# Designing a Minibinder Against a DUF2949 Domain

The target was a DUF2949 domain-containing protein from the cyanobacterium *Nostoc*, and the binder was a small protein of 88 residues. The aim was to learn which side chains this surface favored. Everything said below about structures and effects is a likely but untested prediction from a structural model.

Target sequence: MKATNQLVNFLEKELAISEKAISLALRHCEQTPNFLAMTLWQYGLITLDQLSEIFDWLEARGETNQFKIQNLY

Starting binder sequence: SPKKLSKKQIKRWKKIEKSVEEFKKEFKEYYKKLNGNLSLEDASEFARKGYNKIVEKFKKDPDFDSDDQEYINFLFEPALREIKRLLQ

A model of the two together, with the target as the first chain:
Amino acid sequence: MKATNQLVNFLEKELAISEKAISLALRHCEQTPNFLAMTLWQYGLITLDQLSEIFDWLEARGETNQFKIQNLY
Amino acid sequence: SPKKLSKKQIKRWKKIEKSVEEFKKEFKEYYKKLNGNLSLEDASEFARKGYNKIVEKFKKDPDFDSDDQEYINFLFEPALREIKRLLQ
């Protein structure tokens, strides 16, 4: 079970983002959750409020960007 | 997890960092010019234009890959969160 599939379910059920918008974004990104979220926002398919809510959801599930550990440079 | 970066990639990532810092400065000037009188939607559109300009600039490099895109996204997320915080 991929984290991207869990995010897609959240997008459809909680944020009511259409399957067509999600499919469009998936064609333009590698299928990681952070990539999908940014692509949706980039294409104007979600608002900045919705993007922030997705980032919060991802953080709560431990699905944050891999570079956060590297902040210890 | 950390990975070893090539010298070419390190140079590219430093340019990415610089471009995102320039965007942050541009947003602050935009926000100050309007005395903070802008909607979240206006700020989001300004940020979307800045994001697209950065992505388009670096995608011209034939060596640009998904790690580079992910690094742009990593740096841009806190910038977007700060914008949202300012406009609450």

The site combined three kinds of surface. Target residues M38, W41, Q42 and L48 offered a mostly hydrophobic patch with some polar groups. Beside it, D49, D56 and E59 supplied negative charge. Near the C-terminus, N65, F67 and K68 formed a mixed region.

The starting binder met the first patch mainly with helix 2, where A47, R48 and Y51 lay against W41. Its helix 3 ran across all three regions: F74 sat near F67, L80 near W41, and R81 and K84 paired with the acids. In each step, mutations were made to the working design, meaning the best design so far, and were kept only if the prediction improved.

## Step 1: F74Y

With F74Y in place on helix 3, the target was predicted to be engaged about as well as by the working design, so the mutation was not kept. Binder F74 had contacted target N65, F67 and K68. Its tyrosine replacement kept the first two and lost K68, while binder Y71 gained I69. The likely reason for so little change is that the aromatic ring was retained.

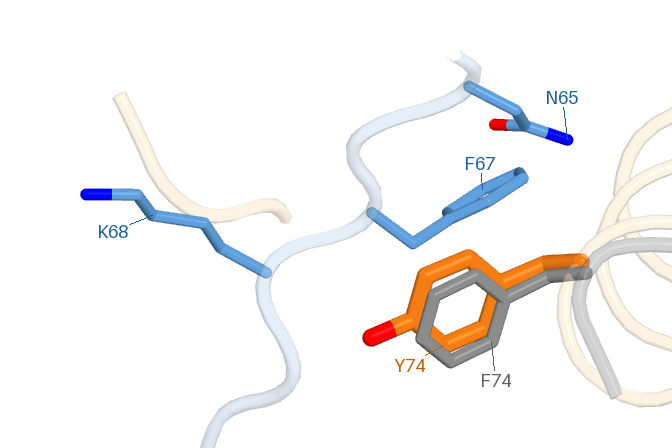
Close-up of F74Y, with the old side chain in gray, the new one in orange, and target residues N65, F67 and K68 in blue. In every panel, a dashed line is a polar contact in that particular model; the text counts only contacts that most of the models share.

## Step 2: F74L + E77D

Bottom line on F74L + E77D, both on helix 3: poorer predicted binding, and the working design stayed as it was. Leucine at 74 left N65, F67 and K68 for target Q66, I69 and Q70. Aspartate at 77 still touched F55, but now sat close to the like-charged E59. Binder W13 and E70 also lost F67, and R81 lost F55. Repulsion between the two acids may have contributed, though the pair cannot be separated.

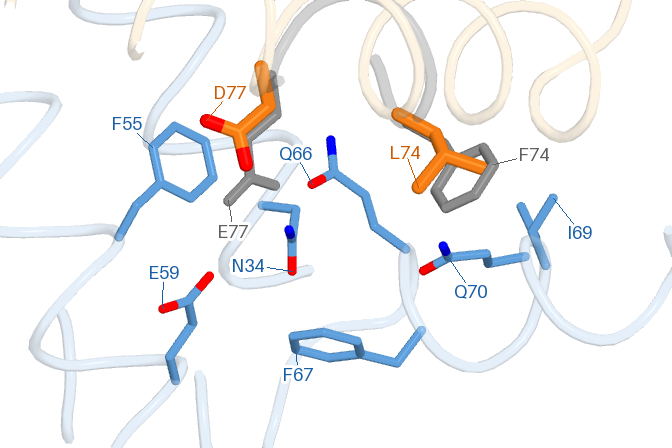
Close-up of F74L and E77D, with target residues N34, F55, E59, Q66, F67, I69 and Q70.

## Step 3: A47Q + E77N

The A47Q + E77N variant joined a helix 2 mutation to one on helix 3; its modelled verdict was strongly detrimental, and it was dropped. In the working design, A47 rested against target W41 and E77 against F55. The model could not place the variant reliably, so there were no new contacts to read. One possibility is that glutamine was too large and polar beside W41, but E77N may share the blame.

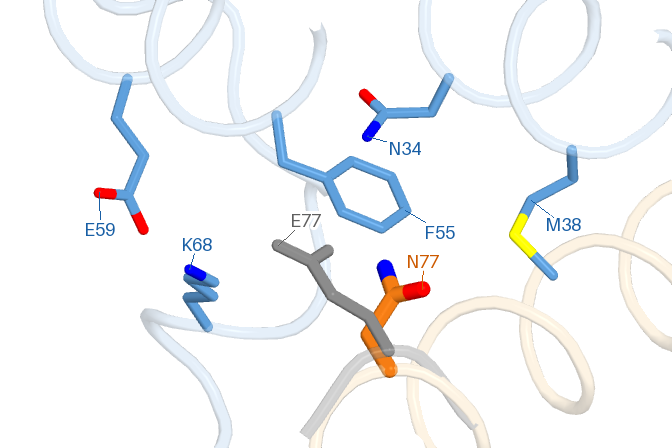
Close-up of E77N, laid onto the earlier design's pose, with target residues N34, M38, F55, E59 and K68.

## Step 4: F74I

With F74I in place, the target was predicted to be engaged about as well as by the working design, which therefore did not change. The isoleucine kept N65, gave up F67 and K68, and picked up I69. Elsewhere, binder W13 gained L72 while E70 lost F67. Isoleucine is still hydrophobic, which may be why losing the ring cost so little.

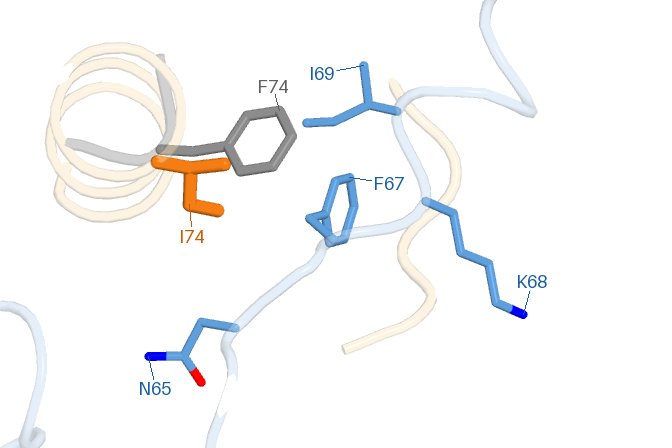
Close-up of F74I, with target residues N65, F67, K68 and I69.

## Step 5: Y51Q + Y71P

Bottom line on Y51Q + Y71P, on helices 2 and 3: much poorer predicted binding, so neither was carried forward. Y51 had covered target M38, W41 and Q42, and Y71 had touched F67. No trustworthy placement emerged for the variant. Proline disrupts helices, so Y71P probably did harm, but the loss of the Y51 ring could also matter.

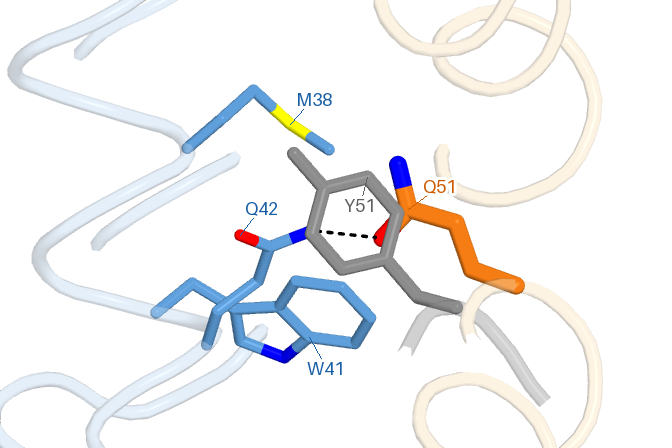
Close-up of Y51Q, with target residues M38, W41 and Q42.

## Step 6: Q69H + F76W

For the Q69H + F76W variant, with both mutations on helix 3, the modelled verdict was beneficial, and it became the new working design. Histidine at 69 touched target F35, just as glutamine had. At 76, phenylalanine had made only marginal contact with M38 and W41, whereas tryptophan lay firmly against both. The larger aromatic surface is a plausible source of the gain, although the two mutations were never tested apart.

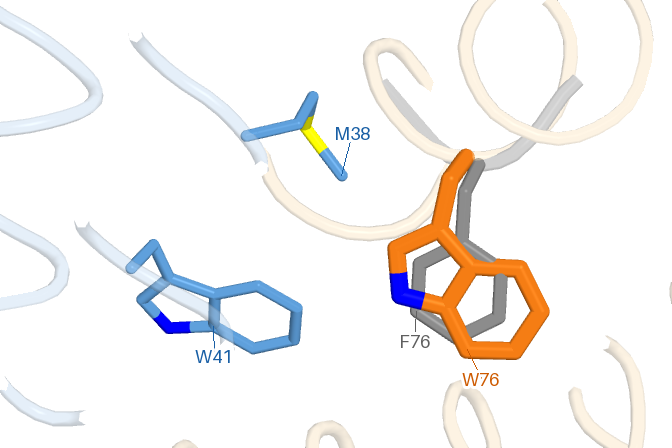
Close-up of F76W, with target residues M38 and W41.

## Step 7: L5T + N73L

With L5T + N73L in place, in the N-terminal loop and helix 3, the target was predicted to be engaged about as well as by the working design, and the pair was not kept. Threonine at 5 lost the contact that leucine had made with target L72. Leucine at 73 kept M38 and added N34 and F35. However, binder W76 lost M38 and W41, and K14 lost the target's Y73. Gains and losses may simply have offset each other.

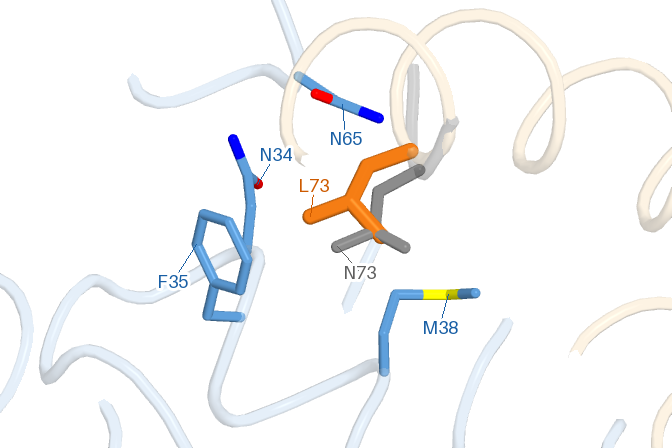
Close-up of N73L, with target residues N34, F35, M38 and N65.

## Step 8: E70L

Bottom line on E70L, a single mutation on helix 3: improved predicted binding, and it was carried forward. The glutamate had lain against target F35 and F67. Leucine kept F35, exchanged F67 for N34, N65 and I69, and its backbone hydrogen-bonded to N65. Binder N73 also gained a hydrogen bond to N34. An uncharged, hydrophobic side chain probably suited this largely nonpolar and neutral pocket better than an acid.

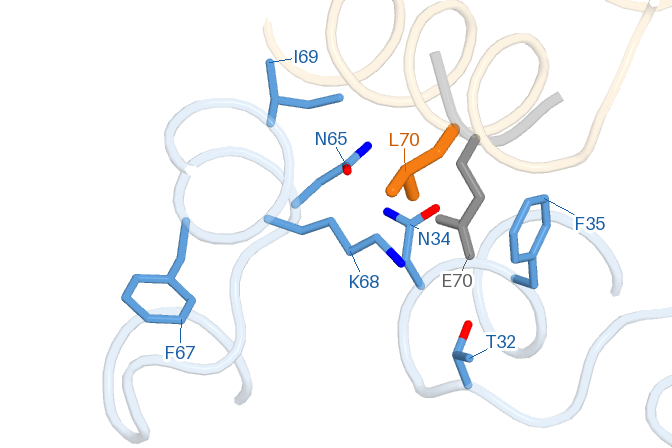
Close-up of E70L, with target residues T32, N34, F35, N65, F67, K68 and I69.

## Step 9: K4F + R48H

The K4F + R48H variant changed the N-terminal loop and helix 2; its modelled verdict was strongly detrimental, and it was set aside. K4 had only grazed target L72. R48 did more, with its side chain hydrogen-bonding to the backbone of W41 and Q42 while lying against both. The variant had no dependable pose. Histidine is shorter than arginine and may not have replaced those interactions, but K4F was not ruled out as a cause.

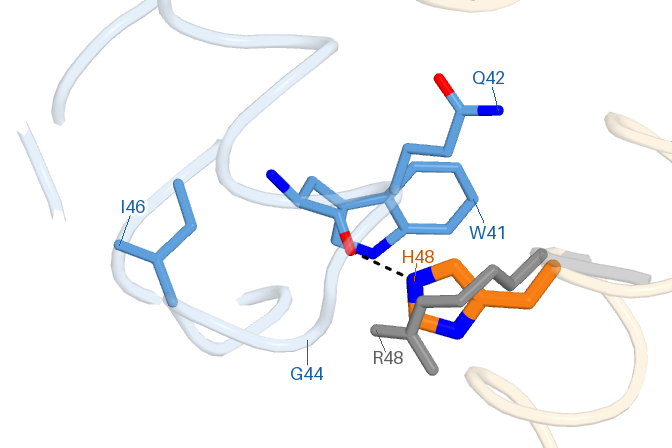
Close-up of R48H, with target residues W41, Q42, G44 and I46.

## Step 10: P2L

With P2L in place in the N-terminal loop, the target was predicted to be engaged worse than by the working design, so proline stayed. Both the proline and the leucine made only slight contact with target L72. The contacts do not explain the result.

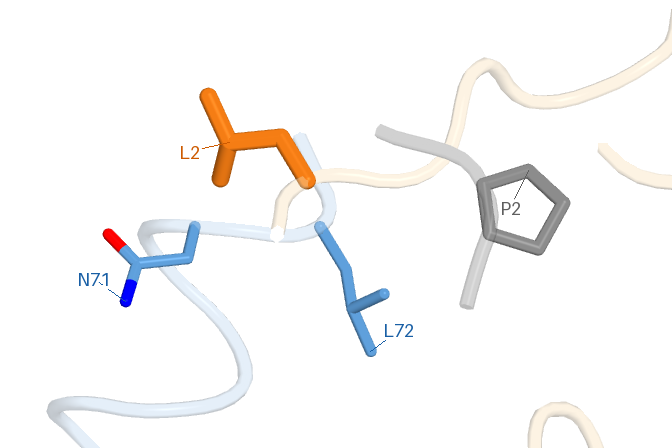
Close-up of P2L, with the old binder laid onto the new pose and target residues N71 and L72.

## Step 11: L40N + L80F

Bottom line on L40N + L80F, on helices 2 and 3: much poorer predicted binding, and the working design was unchanged. L40 had lain against target L48, while asparagine only brushed L48 and D49. L80 had contacted W41 and L48. Phenylalanine kept L48 and reached L51, S52 and F55, but lost W41. Putting a polar side chain beside L48 may have hurt, though the share due to each mutation is unknown.

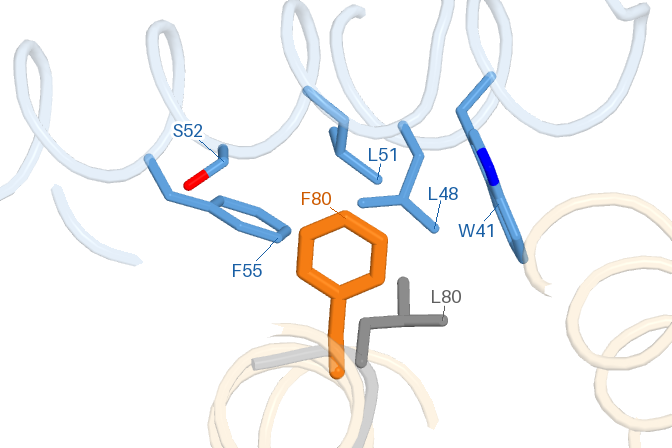
Close-up of L80F, with target residues W41, L48, L51, S52 and F55.

## Step 12: R48I + N52T

The modelled verdict on the R48I + N52T variant, with both mutations on helix 2, was strongly detrimental, and it was not kept. Isoleucine still lay against target W41 and Q42, but the hydrogen bonds to their backbone were gone. Threonine at 52 preserved the hydrogen bond to Q42. Farther away, binder W76 lost W41, S66 lost its hydrogen bond to E30, and L70 lost its own to N65. Isoleucine's side chain cannot hydrogen-bond, which is a likely part of the cost.

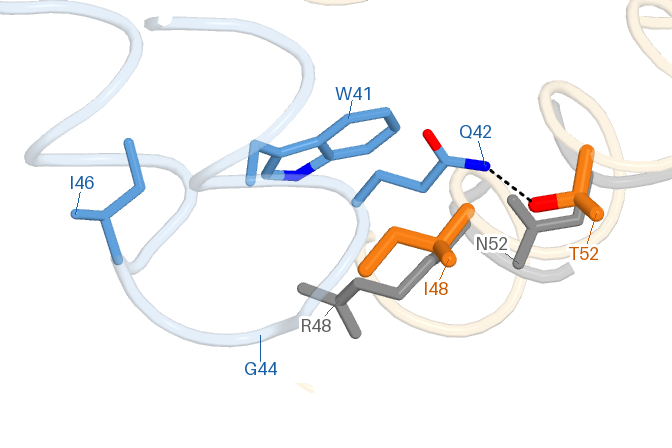
Close-up of R48I and N52T, with target residues W41, Q42, G44 and I46.

## Step 13: K3N + V55L

With K3N + V55L in place, in the N-terminal loop and helix 2, the target was predicted to be engaged better than by the working design, and both mutations were carried forward. Residue 3 skimmed target N71 and L72 before and after. Residue 55 went from no lasting contact to a faint one with Q42. The clearer changes lay elsewhere: binder L5 gained contact and a backbone-to-backbone hydrogen bond with L72, W13 gained I69, and L70 lost its hydrogen bond to N65. The direct contacts of the two mutations do not account for the improvement.

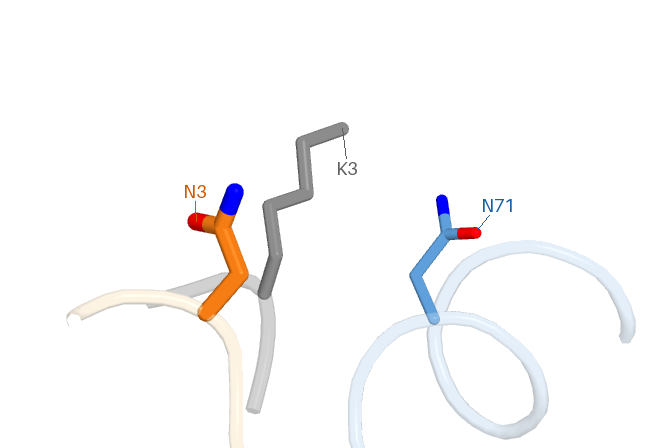
Close-up of K3N, with target residue N71.

## Step 14: L80V

Bottom line on L80V, alone on helix 3: poorer predicted binding, so leucine was retained. Valine held target L48 and added F55, but lost W41. Binder R81 also lost F55, while L40 gained D49. Valine is smaller than leucine, and probably filled the space beside W41 less well.

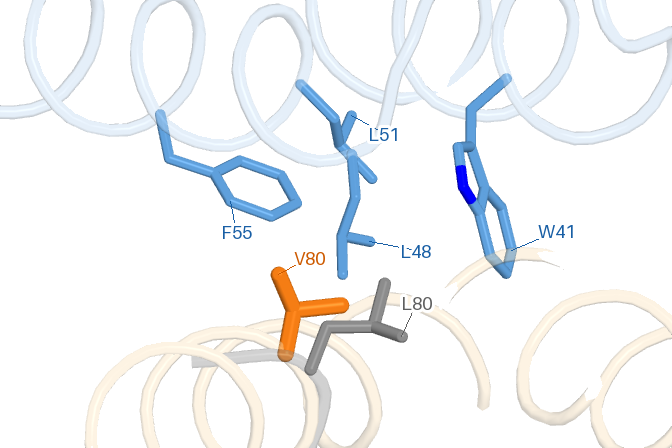
Close-up of L80V, with target residues W41, L48, L51 and F55.

## Step 15: L5N + H69R

The L5N + H69R variant, altering the N-terminal loop and helix 3, received a detrimental modelled verdict and was rejected. Asparagine at 5 lost the contacts with target L72 and Y73, along with the backbone hydrogen bond to L72. Arginine at 69 kept F35 and gained a hydrogen bond to Q42. Binder K14 and E17 both lost hydrogen bonds to the target's Y73. Replacing a hydrophobic residue with a polar one at position 5 may have loosened this end, but H69R was not tested alone.

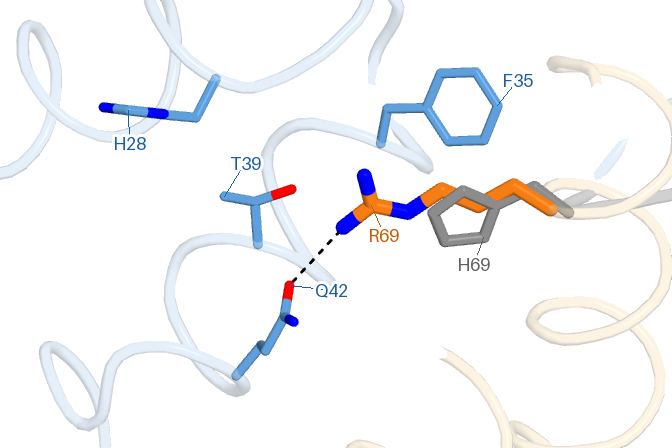
Close-up of H69R, with target residues H28, F35, T39 and Q42.

## Step 16: N73Y

With N73Y in place on helix 3, the target was predicted to be engaged far worse than by the working design, and asparagine stayed. It had hydrogen-bonded to target N34 and touched M38; the binder's new tyrosine kept only M38. Binder L70 also lost N34. Tyrosine's bulk was probably a poor fit here, since the smaller leucine had been tolerated alongside L5T.

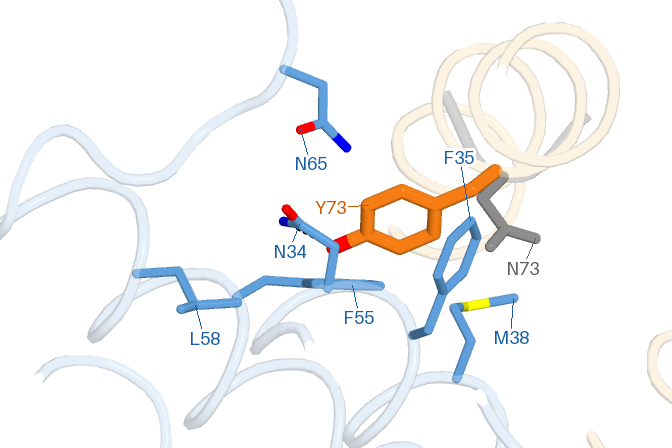
Close-up of N73Y, with target residues N34, F35, M38, F55, L58 and N65.

## Step 17: K4E + N52M

Bottom line on K4E + N52M, in the N-terminal loop and helix 2: poorer predicted binding, and neither was kept. Glutamate at 4 lost lysine's slight contact with target N71 and L72. Methionine at 52 still touched Q42, but without asparagine's hydrogen bond. Binder L5 lost its backbone hydrogen bond to L72, while L70 regained one to N65. Methionine's inability to replace the lost polar interaction may have mattered, though K4E clouds the picture.

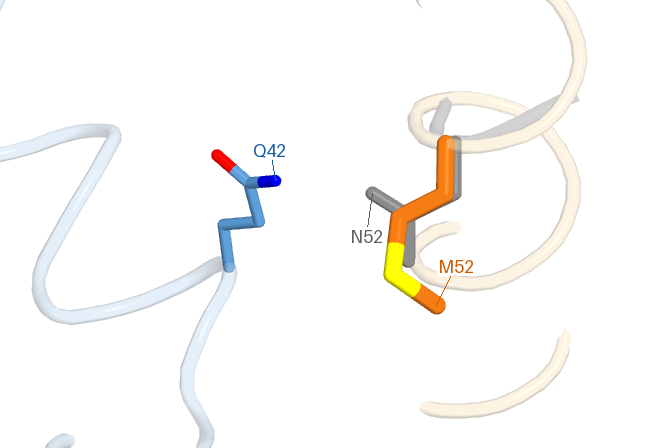
Close-up of N52M, with target residue Q42.

## Step 18: S44W + A47R

The S44W + A47R variant placed two large side chains on helix 2; its modelled verdict was strongly detrimental, and it was discarded. S44 had hydrogen-bonded to target W41 and touched L48, while A47 had rested against W41. No reliable pose was found. The added bulk probably did not fit, but the two mutations cannot be judged separately.

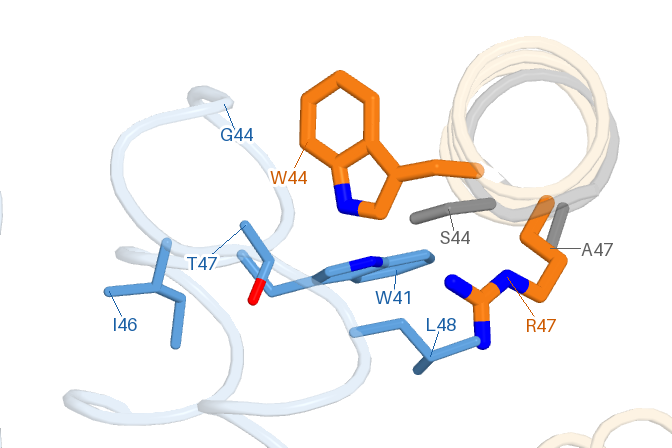
Close-up of S44W and A47R, laid onto the earlier design's pose, with target residues W41, G44, I46, T47 and L48.

## The Final Design

The best design overall was the one reached with K3N + V55L, which also carried Q69H, F76W and E70L. It was predicted to bind far better than the starting design, with a confidently modelled interface.

Final binder sequence: SPNKLSKKQIKRWKKIEKSVEEFKKEFKEYYKKLNGNLSLEDASEFARKGYNKILEKFKKDPDFDSDDHLYINFLWEPALREIKRLLQ

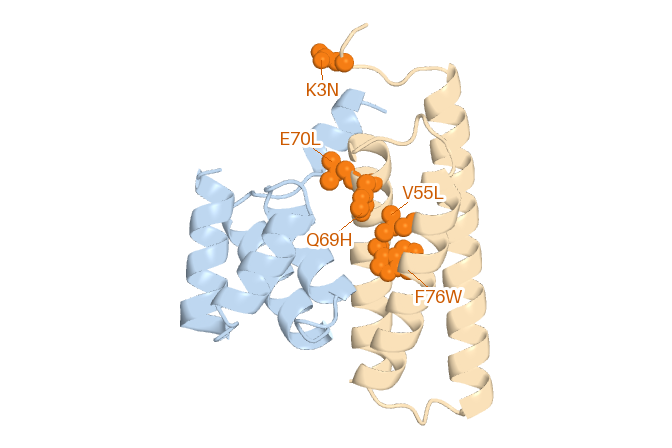
The whole final complex, with the target in pale blue, the binder in pale orange, and the side chains that differ from the start as orange spheres.

## What This Target Wants From a Binder

The predictions favor a helix 2 that meets target W41 and Q42 with small and polar residues in specific places. S44 and A47 are best left small, since every pair that enlarged A47 fared far worse. R48 appears valuable for its hydrogen bonds to the target backbone, and both pairs that replaced it failed badly. Keeping Y51 and N52 is prudent, though their own contributions were never isolated.

On helix 3, the clearest lesson is hydrophobic leucine at 70, which improved the prediction by itself. Leucine also suits position 80: valine alone was worse, and phenylalanine did badly alongside L40N. Position 73 favors asparagine and should not carry tyrosine. Position 74 is more forgiving, accepting phenylalanine, tyrosine or isoleucine. Tryptophan at 76 is promising against M38 and W41, but its benefit arrived together with Q69H.

Near the target's C-terminus, a hydrophobic L5 looks sensible but is not proven, because L5T was neutral and L5N worse, each with a partner. Finally, R81 and K84 form salt bridges with the acids D56, E59 and D49. They were never varied, so keeping those positive charges rests on charge matching alone.